The binder in this run covers a stretch of helices, strands and loops on a DUF1045 domain-containing protein from Aestuariivirga sp., a surface that mixes charged, polar and aromatic side chains. The binder is a 72-residue minibinder that meets it mainly through its fourth helix and the preceding loop. All structures and effects on binding described here come from computer modelling, and none has been measured.

Target sequence: MLARDPTRSQRRSCRVRIAIYFTPLPSSLLHRLGSEWLGRNAWTGESVIQPEIQDLAVMTESPRRYGFHATLKPPFTLDDGVTEDHLKEAIERLCSQETSFEVRPRVGNMDGFLALVFDQPSGALQRIAERCVTELDCFRRPPSEAELARRRKTPLTIRQEAFLQQWGYPYVLEEFRFHMTLSGQLAPEALAPLVAAASFHFAPVLSKPVMIDGLTLFTEVEPGAPFTAIQHFPFQTPSPESAR

Starting binder sequence: MDLKAIAERFEDSPNFYEDLYRYFKAQGLDDDEILDLLFEIRELFDDDGDGDADDDFQFYSSIRRLFKRLSR

Computed backbone of the complex, before any changes:
Amino acid sequence: MLARDPTRSQRRSCRVRIAIYFTPLPSSLLHRLGSEWLGRNAWTGESVIQPEIQDLAVMTESPRRYGFHATLKPPFTLDDGVTEDHLKEAIERLCSQETSFEVRPRVGNMDGFLALVFDQPSGALQRIAERCVTELDCFRRPPSEAELARRRKTPLTIRQEAFLQQWGYPYVLEEFRFHMTLSGQLAPEALAPLVAAASFHFAPVLSKPVMIDGLTLFTEVEPGAPFTAIQHFPFQTPSPESAR
Amino acid sequence: MDLKAIAERFEDSPNFYEDLYRYFKAQGLDDDEILDLLFEIRELFDDDGDGDADDDFQFYSSIRRLFKRLSR
């Protein structure tokens, strides 16, 4: 039903959503550059002055709502009988079993979307994302019939349909692609100059490896509000012999 | 073009985006034009707040895969 009668529409949940993302720590240069690019600081919720690039505010509107991040566990609402504190304890346990590691992203084009991308995805990134989805699934409220129907309108592969049924979201596990979104959908003639501009903007941090140093819990402060980072959960620090 | 009215013609189809693709293809549009229109149609009926941060990208990728299947 594309035209909705308010009394007949499929209602969005009255519950706020929670997500588990990677985002750089607030003190890092990468956090500052990412927040400046998107025009919003996900930790504070405050607007940030963007680079002087034609139409950047419009071109970054979509990802601004979520802040500068990479998705590890997509947004969900808590199931009945569990609490946010239960989830935080589980995230802490997961993080205590993981060690920080380096990745080497670049600015790229993902089918018309500007993003930080990875040419050779890290096995560690894949493992962390899979752990977040599978080990924390017990906290996820099952999707409503309306949400399932909406997602099934989009054409899904057999594997994506199986993941939707099992994990509540189709783009997980083998369907997961680690990236950090930097724009909405753009035509090629707008995207090419923006790739160059973003490459210049991020150059100070992308000349060196980026540390994946923990998980961050994000939440909507109210249903439908932009996402805000509320707590970082650090991974273990590598020993001197295994640091790198 | 009244995209809302067009999309409403197909709202109960089990193959919603496939049927829209065929409809626009019959109008003489190319795949890039159709992709943009399908994205706009998706925005018309999306209830905001159900999706993940990357739903836009995933939708685009899914529709491109659909186009490859339909053009064979």

Each step mutates the running best, initially the starting binder. Mutations are always in the binder, while three-letter names such as Arg150 belong to the target unless assigned to the binder.

The first step changes aspartate 52 to threonine, glutamine 58 to valine and serine 62 to tyrosine. The loop aspartate lies against Pro74, Pro75 and Tyr169; in the fourth helix, the glutamine rests on Tyr171 and the serine only grazes the target. Against the target, this variant is predicted to perform worse than the starting design. The new tyrosine reaches Thr154 and Pro155, but other binder residues lose their hold there, perhaps crowded out, and the threonine misses Pro74.

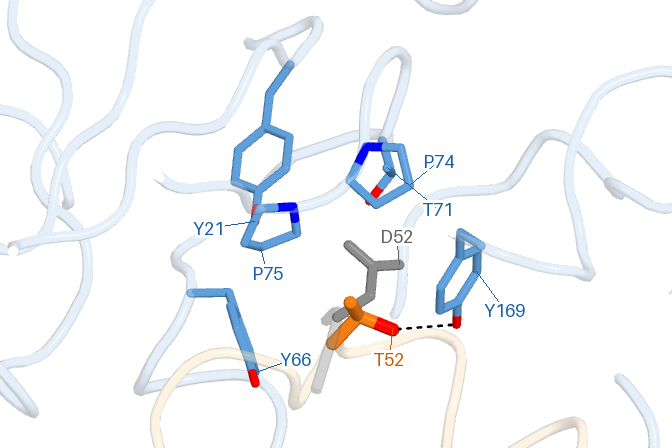
Aspartate 52 to threonine near Pro74, Pro75 and Tyr169, with the old side chain gray, the new one orange and target residues blue. The close-ups each come from a single predicted structure, whose polar contacts are dashed; some don't hold up in repeat predictions, and the text doesn't count them.

Next come glycine 49 to tryptophan, aspartate 54 to asparagine and leucine 66 to proline. The glycine's backbone hydrogen-bonds to Arg17, the aspartate bonds to His179, and the leucine touches Pro155. With these mutations, the modelled complex seems more loosely bound. The pose shifts, the tryptophan settles on Arg151, and the loop's backbone bonds to Arg17 disappear. Lost loop flexibility or a proline disturbing the helix could be responsible.

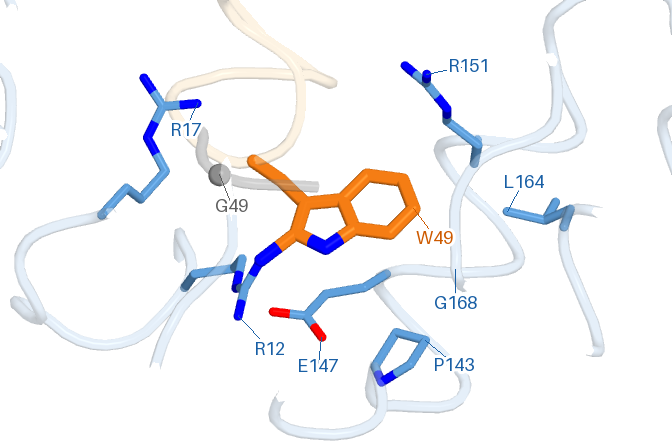
Glycine 49 to tryptophan near Arg12, Arg17 and Arg151, with the old binder laid onto the new pose.

The following step combines tyrosine 17 to arginine, phenylalanine 45 to isoleucine, aspartate 47 to phenylalanine and aspartate 48 to asparagine. Both original rings lean on Lys153, and both aspartates sit by Arg12. As a result, much predicted affinity is lost. The variant cannot be placed reliably, so there are no contacts to interpret, though a more positive binder may be ill suited to this basic patch.

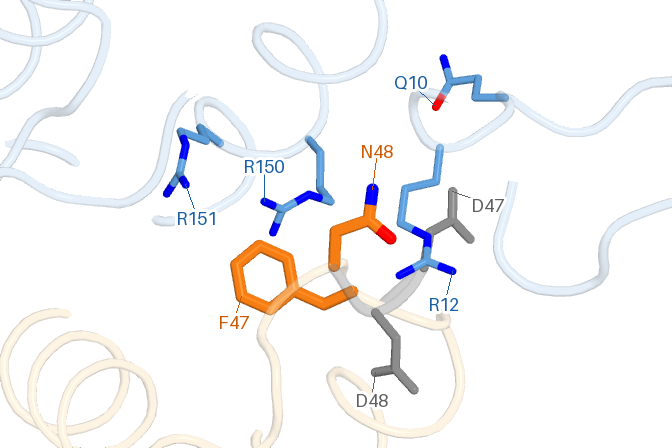
Aspartate 47 to phenylalanine and aspartate 48 to asparagine near Arg12 and Arg150, with the variant laid onto the earlier pose.

Serine 61 to glutamate alters a fourth-helix residue that just brushes Asp111. Introducing it is expected to leave binding intact, and the serine stays. The glutamate approaches Arg177, apparently too loosely to matter.

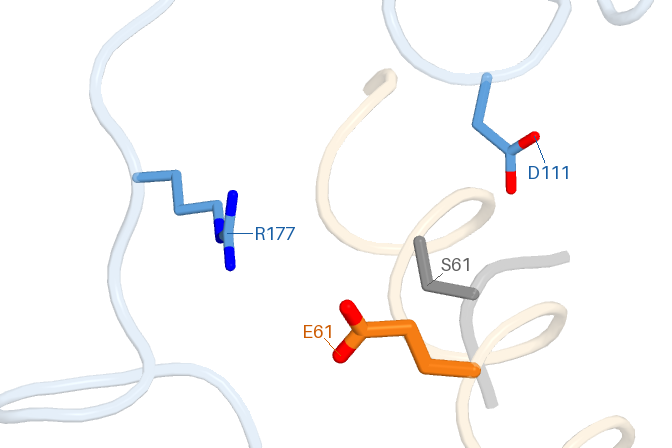
Serine 61 to glutamate, with Asp111 and Arg177.

Glutamine 58 to phenylalanine revisits the position resting on Tyr171. This variant is predicted to outperform the running best and takes its place. The partner is still Tyr171, but an aromatic ring probably offers it a broader, less polar face. The binder's Asp50 also gains a backbone bond to Arg17, while sitting near the like-charged Glu147.

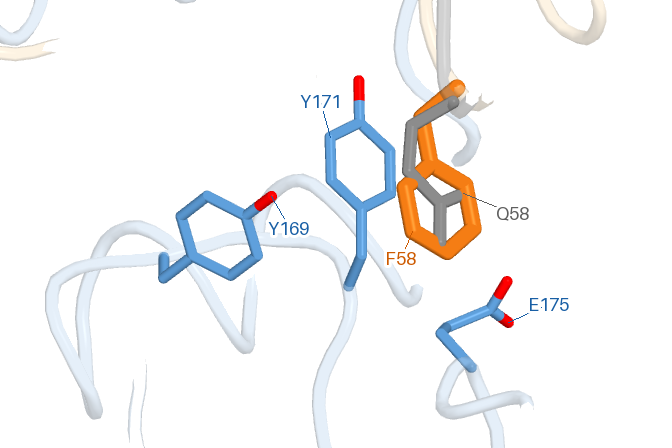
Glutamine 58 to phenylalanine, with Tyr169, Tyr171 and Glu175.

Glutamate 11 to phenylalanine is paired with arginine 64 to tyrosine. The glutamate, in an early loop, bonds through its backbone to Lys153, and the arginine bonds to the backbone of Asp111. With this pair, the modelled complex seems less tightly bound. Position 11 keeps its bond, which needs no particular side chain, but the tyrosine finds no stable partner, making it the likelier culprit.

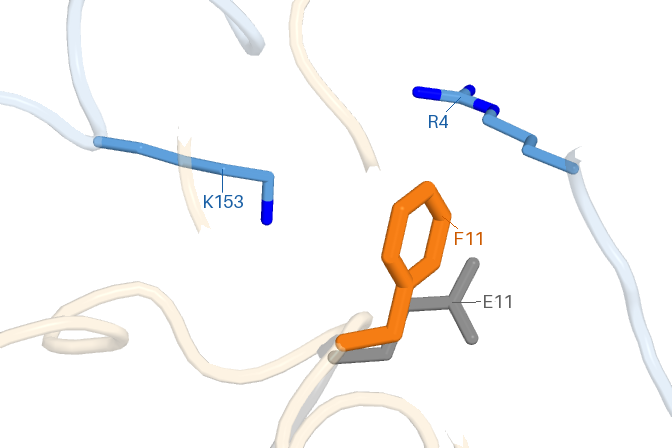
Glutamate 11 to phenylalanine, with Arg4 and Lys153.

Arginine 64 to tyrosine returns alongside aspartate 50 to glutamate, alanine 53 to tryptophan and aspartate 54 to phenylalanine. Aspartate 50 sits among Arg17, Glu147, Arg150 and Arg151, the alanine touches Tyr66, and aspartate 54 bonds to His179. As a result of these mutations, computed affinity falls. The rings at 53 and 54 gather around Tyr169 and Pro170, but the pose moves, the binder's Asp52 loses packing, and position 64 again lets go. New contacts may not repay a displaced loop.

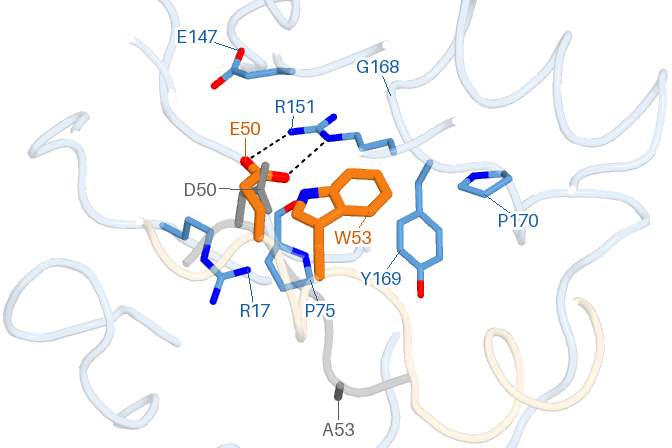
Aspartate 50 to glutamate and alanine 53 to tryptophan, near Glu147, Arg151, Tyr169 and Pro170.

Another step tries aspartate 50 to phenylalanine, aspartate 56 to proline and tyrosine 60 to arginine. Aspartate 50 pairs with Arg150 but lies close to Glu147, aspartate 56 bonds to the target's Ser62, and the tyrosine covers Phe113 and Gln185. Introducing all three is predicted to raise binding, and they are carried forward. The phenylalanine packs among Arg12, Glu147, Arg150 and Arg151, plausibly relieving repulsion while covering their hydrocarbon stems. The proline, near the helix start where prolines fit well, touches Phe113. The arginine retains the tyrosine's packing and bonds to the Asp111 backbone.

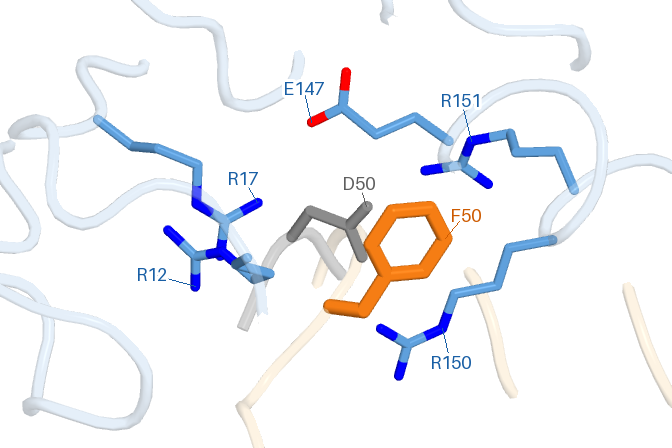
Aspartate 50 to phenylalanine among Arg12, Arg17, Glu147, Arg150 and Arg151.

Phenylalanine 45 to glutamate comes with glycine 51 to tyrosine. The phenylalanine, in the third helix, now touches Pro6 and bonds through its backbone to Arg150; the glycine's backbone bonds to Arg17. The variant is predicted to do better against the target and becomes the running best. The glutamate forms salt bridges with Arg11 and Arg150, while the tyrosine's backbone bonds to Tyr66. Charge pairing is an appealing explanation, although the two mutations are not tested separately.

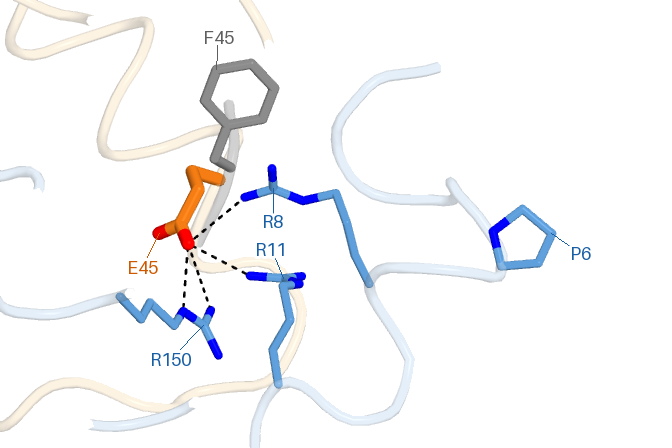
Phenylalanine 45 to glutamate, with Pro6, Arg11 and Arg150.

Next are phenylalanine 39 to tyrosine, phenylalanine 57 to leucine and serine 62 to asparagine. The first ring contacts Phe113 and Gln185, the second Met110, Asp111 and Phe113, and the serine now bonds to the Pro155 backbone. With these mutations, the modelled complex seems just as tightly bound, and none is kept. Most packing survives, and the asparagine bonds to Gln160 and Tyr171 instead, suggesting an even trade.

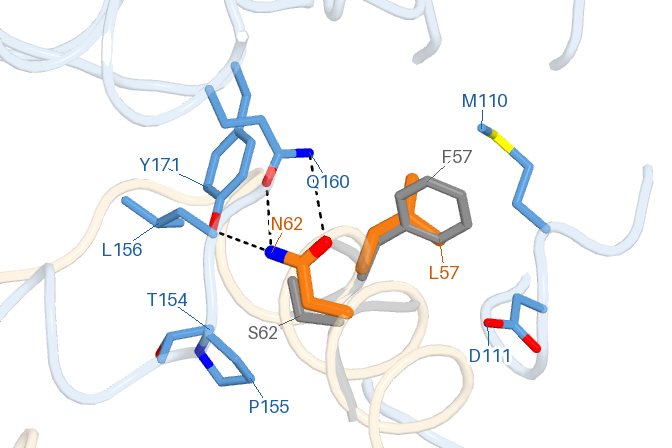
Phenylalanine 57 to leucine and serine 62 to asparagine, with Met110, Pro155, Gln160 and Tyr171.

Aspartate 55 to arginine reverses a fourth-helix charge that pairs with Arg151 and hydrogen-bonds to Tyr169. As a result, predicted affinity drops sharply. The new arginine faces Arg151 with the same charge, and the binder's Glu45 loses its salt bridges too. Since this mutation stands alone, it argues strongly for an acid here.

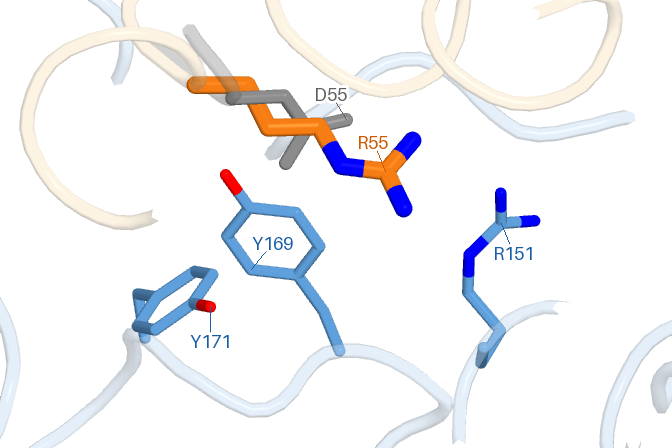
Aspartate 55 to arginine, with Arg151, Tyr169 and Tyr171.

Phenylalanine 57 to tyrosine adds a hydroxyl to the ring lying on Met110, Asp111 and Phe113. Introducing it is expected to leave binding about where it was, so phenylalanine remains. Like leucine earlier, tyrosine keeps Met110 and Phe113, which suggests that several bulky side chains can serve.

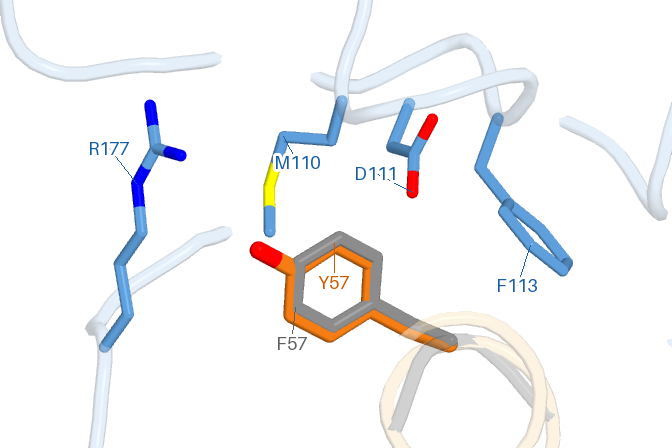
Phenylalanine 57 to tyrosine, with Met110, Asp111, Phe113 and Arg177.

Phenylalanine 50 to histidine changes the loop ring nestled among Arg12, Glu147, Arg150 and Arg151. This variant is predicted to perform far worse than the running best. Histidine retains only Arg150, and the binder's Glu45 loses its bonds to Arg11. The smaller, more polar ring probably fills the site poorly and unsettles its neighbours.

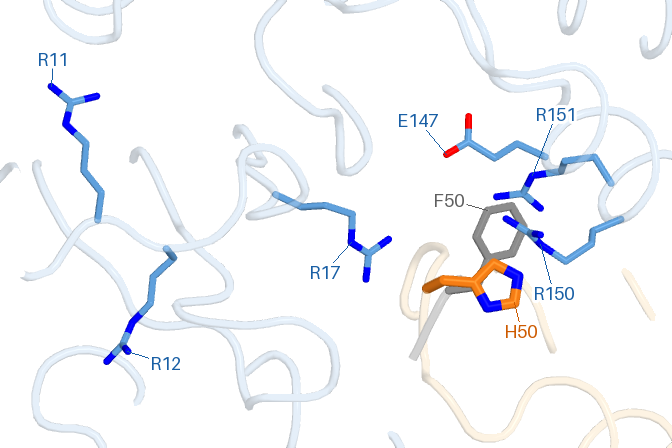
Phenylalanine 50 to histidine, with Arg11, Arg12, Glu147, Arg150 and Arg151.

Phenylalanine 16 to aspartate is combined with tyrosine 51 to isoleucine. The phenylalanine, in the second helix, leans on Lys153, and the tyrosine's backbone bonds to Tyr66. With this pair, the modelled complex seems much more loosely bound. Yet the aspartate pairs with Lys153 and the isoleucine keeps the backbone bond, so their own contacts explain little. The binder's Glu45 does lose contacts, hinting at an indirect disturbance.

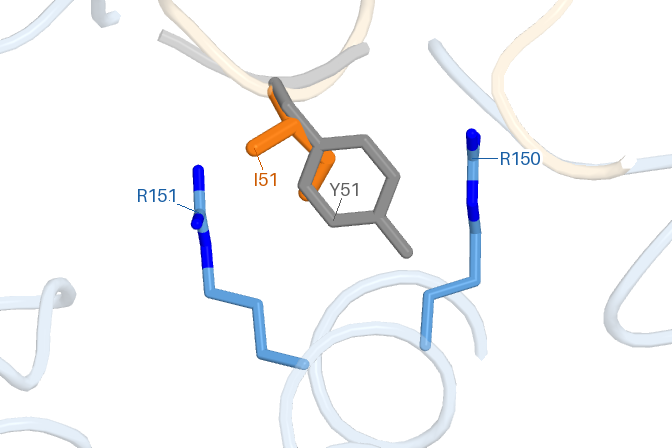
Tyrosine 51 to isoleucine, with Arg150 and Arg151.

Arginine 60 to lysine concerns a residue that pairs with Asp111, packs against Phe113 and bonds to Gln185. As a result of the swap, predicted affinity is neither gained nor lost, and arginine stays. Lysine reproduces everything except the hydrogen bond to Gln185, so a long, positive side chain seems sufficient.

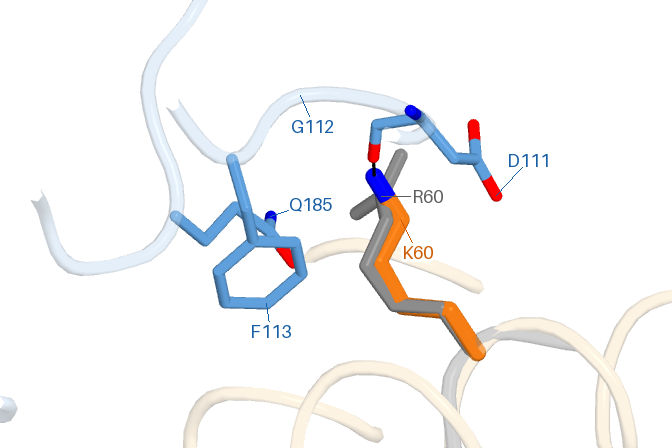
Arginine 60 to lysine, with Asp111, Phe113 and Gln185.

Serine 62 to methionine replaces the small residue bonded to the Pro155 backbone. Introducing it is predicted to lower binding. Methionine touches Thr154 and Gln160 but gives up that bond, and the binder's Arg64 and Arg65 lose contacts. Together with the earlier tyrosine and asparagine, this suggests a preference for something compact and polar.

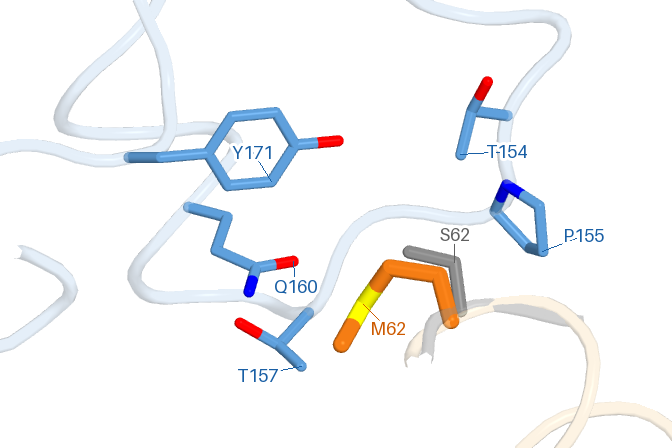
Serine 62 to methionine, with Thr154, Pro155, Thr157 and Gln160.

The next step groups glutamate 11 to methionine, aspartate 36 to glutamate, glutamate 45 to methionine and phenylalanine 59 to tyrosine. These positions respectively sit near the like-charged Asp5, bond to Gln185, pair with Arg11 and Arg150, and touch Thr154. Against the target, the variant is predicted to fare far worse. The pose shifts, both methionines turn to Lys153, and the tyrosine hardly reaches Thr154. Losing the salt bridges at 45 is a plausible cause, though it is not isolated.

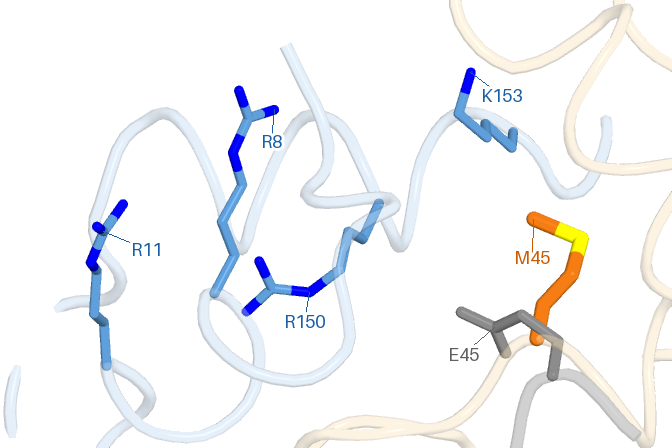
Glutamate 45 to methionine, with Arg11, Arg150 and Lys153.

Another combination is glutamate 11 to aspartate, serine 61 to glutamate, isoleucine 63 to methionine and arginine 64 to lysine. The glutamate lies near Asp5, the serine has no lasting contact, the isoleucine skims Pro155, and the arginine pairs with Asp111. With these mutations, the modelled complex seems more tightly bound, and all are kept. The shorter aspartate no longer sits by Asp5, methionine packs on Pro155, and lysine preserves the salt bridge. The new glutamate pairs with Arg177 despite lying near Asp111. It made no difference alone earlier, so any benefit may depend on its surroundings.

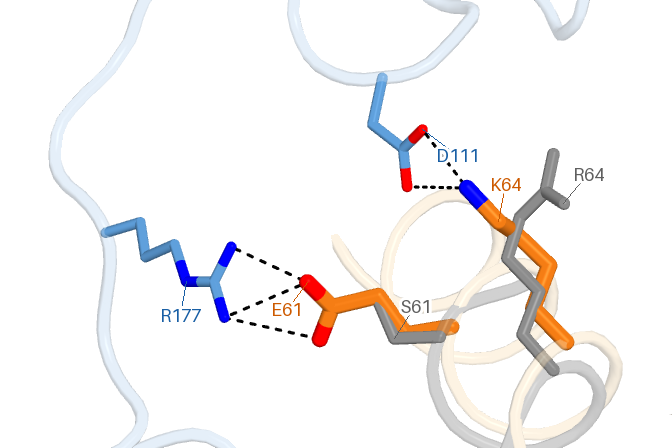
Arginine 64 to lysine and serine 61 to glutamate, with Asp111 and Arg177.

This design is the overall best, with a confidently modelled interface and predicted binding far better than at the start. Its sequence is: MDLKAIAERFDDSPNFYEDLYRYFKAQGLDDDEILDLLFEIRELEDDDGFYDADDPFFFRESMKRLFKRLSR

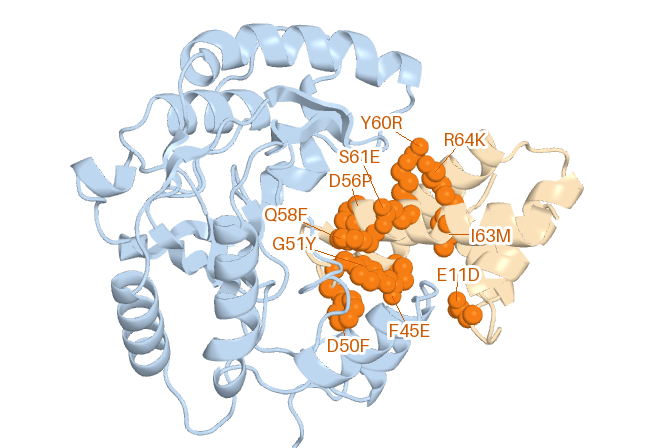
The whole final complex, with the target pale blue, the binder pale orange and the side chains that differ from the start as orange spheres.

For this target, the predictions favor a binder that offers acids and a hydrophobic ring to the arginine cluster. The clearest evidence is for aspartate at 55 against Arg151 and phenylalanine at 50 among Arg12, Glu147, Arg150 and Arg151. Glutamate at 45 by Arg150 and tyrosine at 51 are supported as a pair, and the loop's aspartates at 47, 48 and 52 supply further salt bridges.

Along the fourth helix, the predictions favor phenylalanine at 58 against Tyr171, a bulky hydrophobic or aromatic residue at 57 over Met110 and Phe113, and a small polar residue at 62. Arginine or lysine suits positions 60 and 64 beside Asp111, while proline at 56, glutamate at 61 and methionine at 63 are supported only in combination. They disfavor a positive charge at 55, histidine at 50 and methionine at 62. Less certainly, they warn against removing the rings at 16 and 17 that cover Lys153, placing tyrosine at 64, or loading positions 49, 53 and 54 with large rings, which accompanies a shifted pose.